Student: The target is the mRNA-degrading endonuclease toxin of a MazEF toxin-antitoxin module from Actinomycetes: MSLRRGEVWTLHGYPLPVVVVSGGMYNDQPQPHSVLAMPVLTAESLEAWTVPLADGQYAVVDRIRPYPKEDFRQRQRQIDARALAEVDTLLFKILATN

The starting antibody Fv, numbered sequentially along each chain, is: VH: EVQLQQSGPVLVKPGASVKISCKASGYTFTDYLMHWVRQSNGKSLEWIGRILPGSGRASYKHNFKDKASLTVDKSSSTAYMELHSLTSEDSAVYYCAREDLEYWGQGTTLTVSS VL: QAVVTQESALTTSPGETVTLTCRSSTGAIDEDIYANWVQEKPDHLFTGLIAGTRKRFPGVPARFSGSLIGDKAALTITGAQTEDEAIYFCALNEGRTTVFGGGTKLTVL

The predicted pose of the binder on its target:
Amino acid sequence: MSLRRGEVWTLHGYPLPVVVVSGGMYNDQPQPHSVLAMPVLTAESLEAWTVPLADGQYAVVDRIRPYPKEDFRQRQRQIDARALAEVDTLLFKILATN
Amino acid sequence: EVQLQQSGPVLVKPGASVKISCKASGYTFTDYLMHWVRQSNGKSLEWIGRILPGSGRASYKHNFKDKASLTVDKSSSTAYMELHSLTSEDSAVYYCAREDLEYWGQGTTLTVSS
Amino acid sequence: QAVVTQESALTTSPGETVTLTCRSSTGAIDEDIYANWVQEKPDHLFTGLIAGTRKRFPGVPARFSGSLIGDKAALTITGAQTEDEAIYFCALNEGRTTVFGGGTKLTVL
């Protein structure tokens, strides 16, 4: 099963869907057995480090973490290039701005 | 409508093994993991473990690692729990429950008696 | 291994608001450790109420809500009804393990 950057998935045993943000080079390695992803919240749960997605959802960028590939359940959709670019920009602000 | 139908009550002697079934219907079996839980003497619930039907991979509570073995048959949409080396302390009602604990089987009464 | 603690019993009256709590021995409940709430009625009738700490299942009455209060998960029944008399279990989930609390017997008089 191939997990692609920008895909929103539900997970087994987790309350929130996630958006995959690691690229294919990382995702397709035999190890680690995980991908990097961010939780997706509804508009009513907005936090300061978020990027709006379609349909009132928001990626929580500062909660990026590894998720085991075997826990991915159902692909919901692909977010668009604008949203991905905003995620990258905010992640770089979080990581690299003093 | 989601249904989880468990196998019937079982009476066995100490030292035996038993296999309890949980047949799922009304949803895509491989889309949801399955929990196994027991309730002794109508008291608290004990989580035994869970299984991902797609991969067949199971995770167990530490004290059940050597007691329980979880498997699935994807072609029949059926989850199984085998219990080993039974003692009277294993007498309980055993349940399967879907991933979010939203739907439960009717329970399987296991009685271990000498 | 975490121990999950719930009130052993609570009593309320029809129309009152009651809150049941669920605490982990190992730390605060947050977005990495989440709670499911399950109702047991007589004859071993188990019904899921809440998953993911806050999400009510379809068909569950709106008077049931899930939340975090401090470091605990909470199930609130706003305007309790006599049919809400039951045992309520909290299940805390972390990674691939689940731990049930001892259950709260709710009496509605």

Tutor: All structures here are computer models, and their effects on binding are predicted, not measured.

Student: Take L:Y34S, with L: marking the light chain, H: the heavy, and no prefix the target. The tyrosine lies against Gly13, Tyr14 and Pro15, hydrogen-bonding to the Gly13 backbone.

Tutor: Predicted binding is unchanged, so the parent sequence stays. Serine keeps only the Pro15 contact, suggesting the ring and its hydrogen bond are dispensable.

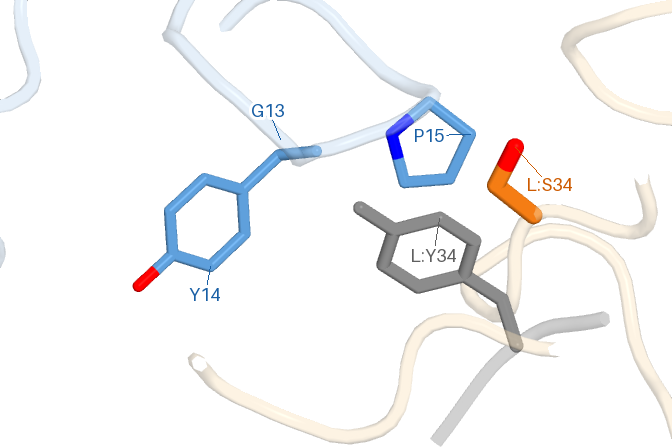
L:Y34S beside Gly13, Tyr14 and Pro15, with the old side chain gray, the new orange and target residues blue. Here and below, any dashes link polar atoms that lie close in one sampled model; the text goes by what most predictions agree on, which may be fewer bonds.

Student: What about L:Y34M with L:D32E? L:Asp32 has no stable contact.

Tutor: The modelled interface improves, and both swaps are kept. Methionine rests on Pro15, while glutamate forms a salt bridge with Arg63. Its extra reach may help, though the credit can't be divided.

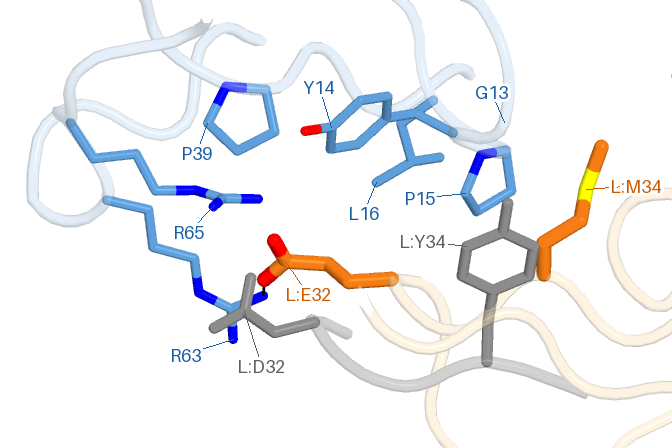
L:Y34M and L:D32E near Pro15, Arg63 and Arg65.

Student: And H:L33R with L:M34F? The leucine sits against His12, the methionine against Pro15.

Tutor: That pair is computed to be unfavorable. Arginine reaches Glu70 and Asp71, and phenylalanine covers Gly13 through Pro15, but H:Arg50 loses its Asp71 salt bridge and H:Leu52 its His12 contact. The arginine may be displacing its neighbors.

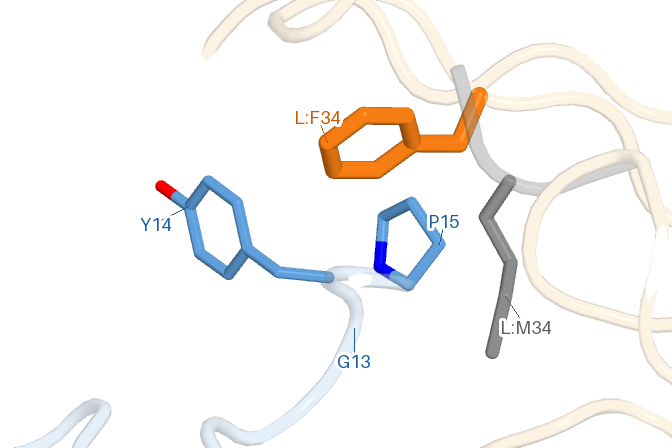
L:M34F beside Gly13, Tyr14 and Pro15.

Student: H:R57G with L:E32Q removes salt bridges to Glu70 and Arg63, respectively.

Tutor: They are predicted to be tolerated, without gain. Glycine hardly reaches Glu70, but glutamine lies against Leu16, Pro39 and Arg63, perhaps making up for the lost charge pairing.

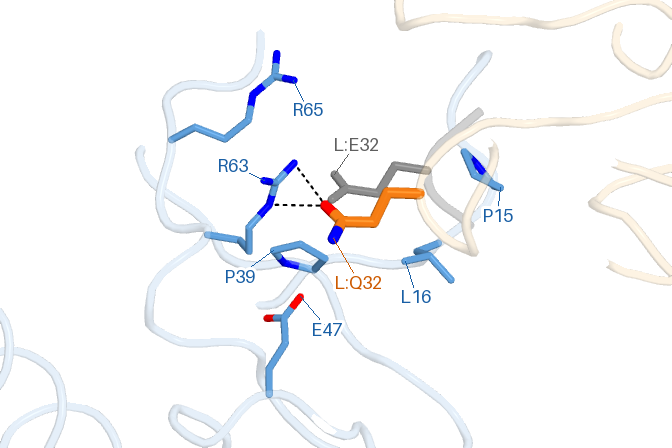
L:E32Q near Leu16, Pro39 and Arg63.

Student: How about L:R96K with L:T98W? The arginine pairs with Glu70 and Asp71; the threonine makes no lasting contact.

Tutor: Predicted binding is reduced. Lysine holds only Asp71, tryptophan finds no partner, and H:Arg50 loses its salt bridge. Arginine's broad charged tip probably spans the acids better, though tryptophan could also be responsible.

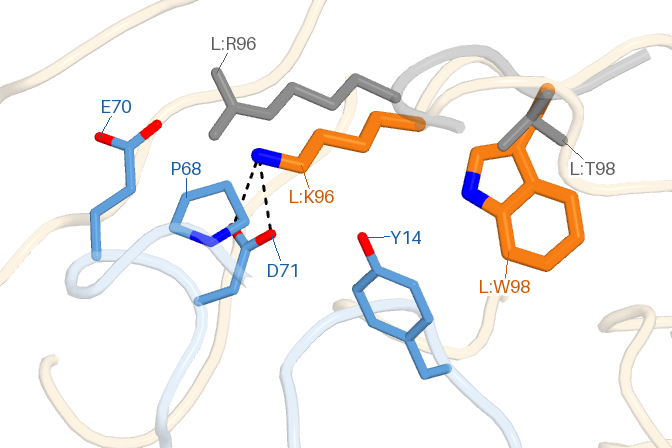
L:R96K and L:T98W near Pro68, Glu70 and Asp71.

Student: Consider L:E31F with L:M34Y. The glutamate grazes Pro15 and Leu16, and the methionine contacts Pro15.

Tutor: The modelled interface holds level. Phenylalanine meets Leu16, Leu41, Glu47 and Arg63, and tyrosine restores the Gly13 hydrogen bond. Losing the salt bridge from L:Glu32 to Arg63 may offset those gains.

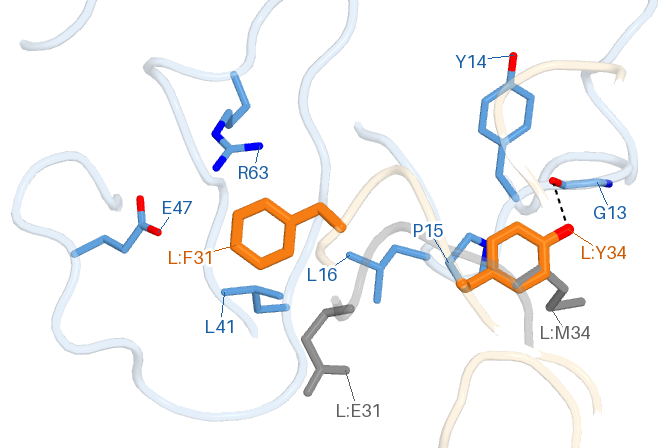
L:E31F and L:M34Y near Gly13, Leu16, Leu41 and Arg63.

Student: What of H:L52K with H:D100E? The leucine touches His12 and Glu70; the aspartate has no steady partner.

Tutor: Together they are computed to be neutral. Lysine trades that packing for a hydrogen bond to the Glu70 backbone, apparently an even exchange, and glutamate stays unpaired.

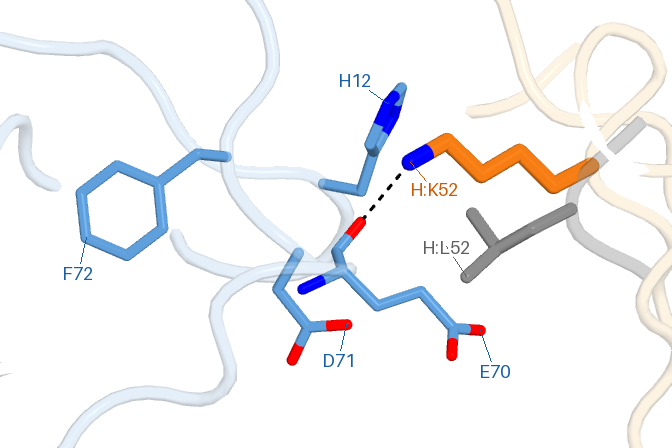
H:L52K near His12 and Glu70.

Student: Suppose we make H:R57S alone, replacing the arginine that lies against Glu70 and pairs with its charge.

Tutor: This is predicted to be advantageous, and it joins the parent sequence. Serine hydrogen-bonds to Glu70, and L:Arg96 now packs against that residue too. A small donor may ease crowding while keeping a bond that glycine could not offer.

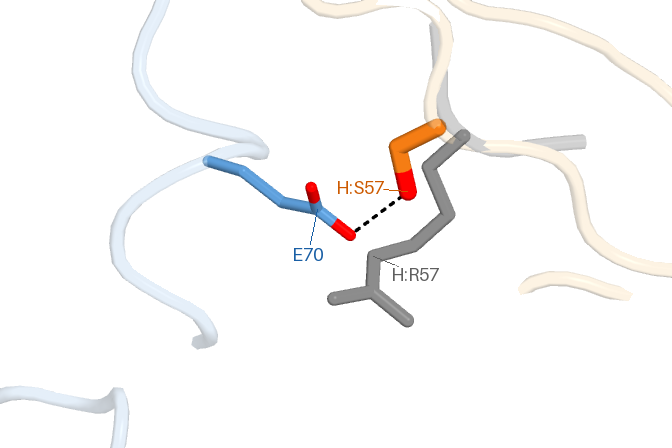
H:R57S beside Glu70.

Student: And H:D31G with H:R50N? The aspartate's backbone hydrogen-bonds to Arg73, and the arginine pairs with Asp71.

Tutor: Predicted binding is unchanged. Both interactions go, as do some light-chain contacts with Gly13, Pro68 and Glu70. The contacts don't explain why this costs so little.

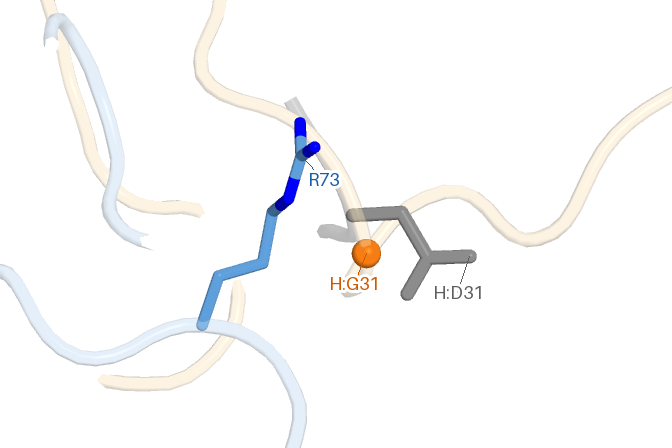
H:D31G beside Arg73.

Student: What happens with H:L52T and L:M34L? The old residues touch His12 and Glu70, and Pro15, respectively.

Tutor: The modelled interface deteriorates sharply, leaving no reliable binding arrangement. Both replacements are branched and might fit poorly, but neither the culprit nor the cause can be identified.

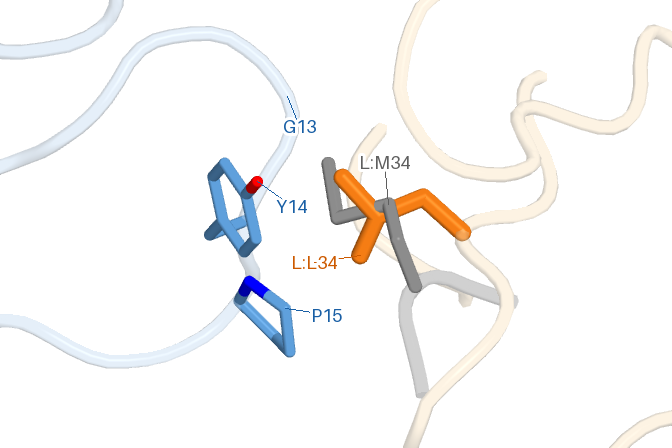
L:M34L beside Gly13, Tyr14 and Pro15.

Student: Take L:A35V with L:T53A. Neither original residue steadily touches the target.

Tutor: The pair is computed to be favorable and is carried forward. Neither replacement engages the target either, so any benefit is presumably indirect, perhaps through positioning the light-chain loops.

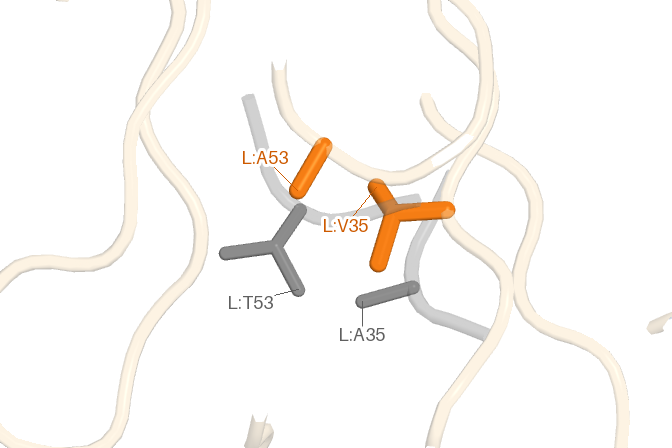
L:A35V and L:T53A, with no target residue close enough to draw.

Student: How does L:E31D fare? The glutamate only brushes Pro15, Leu16 and Leu41.

Tutor: It is predicted to be tolerated, no more. Aspartate pairs with Arg63 and L:Glu32 with Arg65, while L:Arg96 leaves Pro68. Exposed salt bridges may barely repay the cost of shedding water.

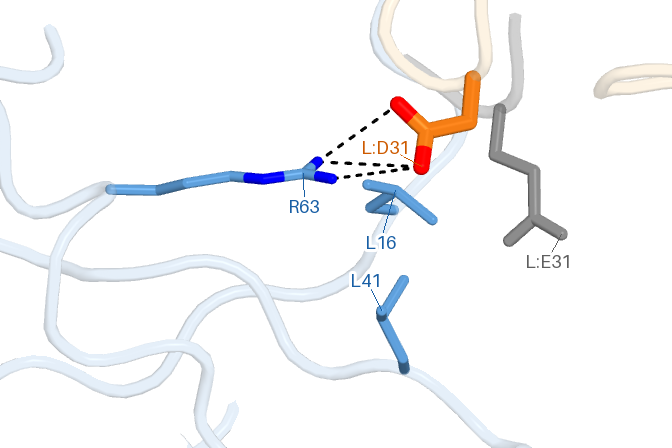
L:E31D near Leu16, Leu41 and Arg63.

Student: And L:E31F by itself, replacing that same loosely placed glutamate?

Tutor: Predicted binding is unchanged. The ring contacts Leu16, Pro39, Leu41, Glu47 and Arg63, and L:Asp30 pairs with Arg63. This position seems permissive, and extra contact need not bring a gain.

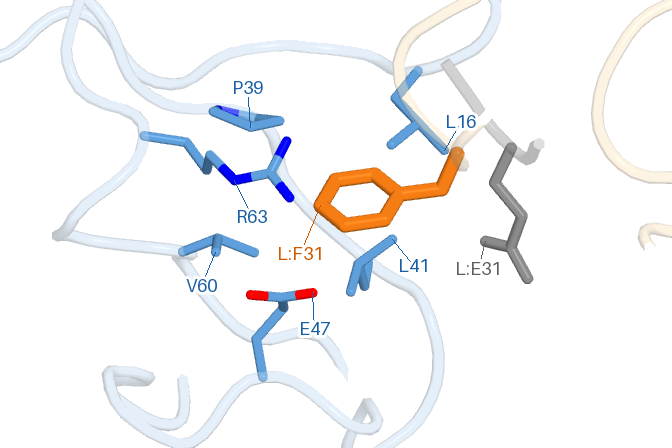
L:E31F near Leu16, Pro39, Leu41, Glu47 and Arg63.

Student: What about L:I33M with L:M34T? The isoleucine skims Pro15, and the methionine now covers Gly13 through Pro15.

Tutor: The modelled interface deteriorates. L:Met33 still just skims Pro15, while threonine hydrogen-bonds to the Gly13 backbone but loses the packing. That loss may matter, yet serine was tolerated earlier, so branching or the neighboring swap could be involved.

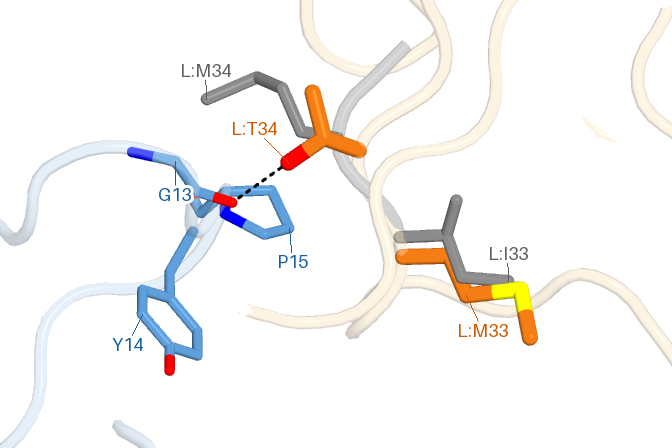
L:M34T and L:I33M beside Gly13, Tyr14 and Pro15.

Student: Consider H:R50F with H:D100L. In this parent sequence, the arginine scarcely meets Asp71, and the aspartate pairs with Arg73.

Tutor: They are predicted to be severely damaging. Neither replacement holds the target, and L:Arg96 loses its packing against Pro68 and Glu70. Since H:Arg50 was replaceable earlier, the likelier causes are losing the acid or putting hydrophobic groups beside charges.

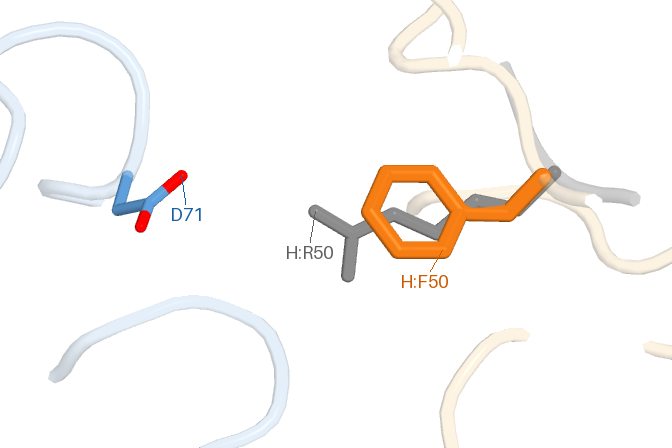
H:R50F near Asp71.

Student: And H:E99K? The glutamate touches and hydrogen-bonds to His12, and forms a salt bridge with Arg73.

Tutor: Predicted binding is greatly reduced, and no dependable arrangement emerges. Lysine probably repels Arg73, and it cannot accept a hydrogen bond from His12.

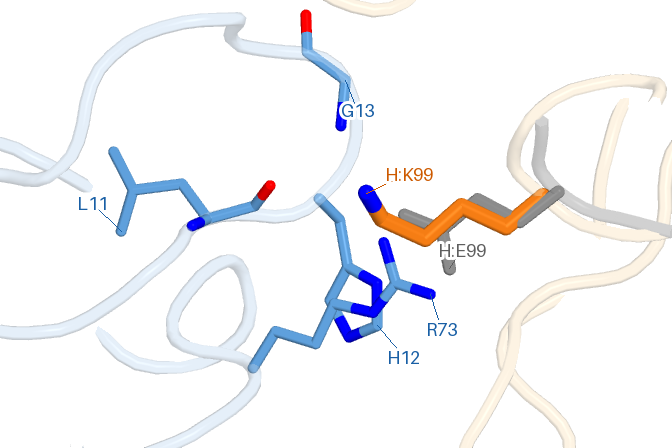
H:E99K laid onto the earlier design's pose, near His12, Gly13 and Arg73.

Student: What about H:E102D with L:E31D? H:Glu102 has no stable contact, and L:Glu31 brushes Pro15, Leu16 and Leu41.

Tutor: The modelled interface improves, and both are kept. L:Asp31 pairs with Arg63 and H:Ser55 hydrogen-bonds to Glu70, though L:Glu32 and L:Arg96 lose some packing. Because L:E31D alone was neutral, H:E102D seems to contribute, alone or in combination. It makes no steady contact, so it may act by shaping its loop.

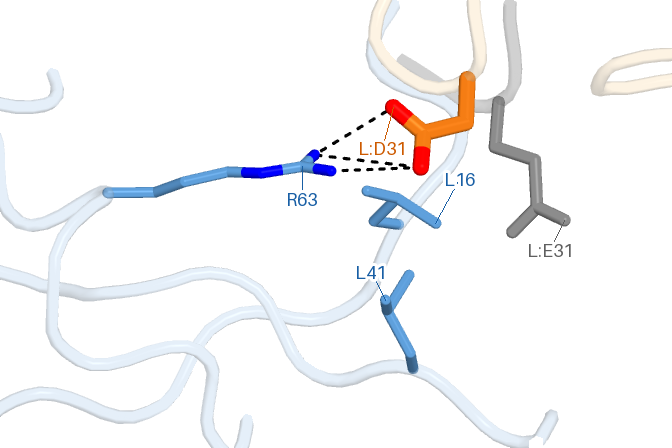
L:E31D near Leu16, Leu41 and Arg63.

Student: Which design is best overall?

Tutor: That variant, whose predicted binding is greatly improved over the start, with a confidently modelled interface. It carries H:R57S, H:E102D, L:E31D, L:D32E, L:Y34M, L:A35V and L:T53A.

Its sequence is: VH: EVQLQQSGPVLVKPGASVKISCKASGYTFTDYLMHWVRQSNGKSLEWIGRILPGSGSASYKHNFKDKASLTVDKSSSTAYMELHSLTSEDSAVYYCAREDLDYWGQGTTLTVSS VL: QAVVTQESALTTSPGETVTLTCRSSTGAIDDEIMVNWVQEKPDHLFTGLIAGARKRFPGVPARFSGSLIGDKAALTITGAQTEDEAIYFCALNEGRTTVFGGGTKLTVL

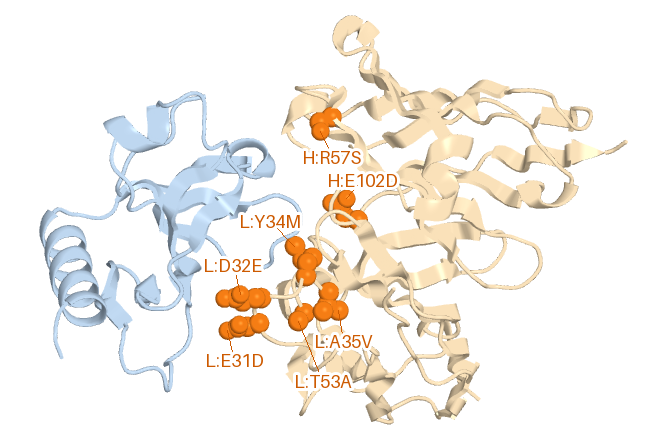
The final complex, target pale blue and binder pale orange, with side chains that differ from the start as orange spheres.

Student: So what does this target want from a binder?

Tutor: The predictions favor acids facing His12 and Arg73, above all H:Glu99, supported by H:Asp100, with H:Leu33 and H:Leu52 against His12. For Glu70 and Asp71 they favor L:Arg96, plus small hydroxyl donors at H:Ser55 and H:Ser57 for Glu70. L:Met34 suits the Gly13 to Pro15 loop, where L:Asn93 bonds to the backbone. L:Asp31 and L:Glu32 complement Arg63, although that region accepts neutral residues too.

They argue most clearly against a positive charge at H:99. From paired swaps, they also caution against hydrophobic residues at H:50 and H:100, arginine at H:33, lysine at L:96, and branched replacements at L:34 or threonine at H:52. Conservative changes outside the contact surface can be favorable, while added contacts alone often leave predicted binding unchanged.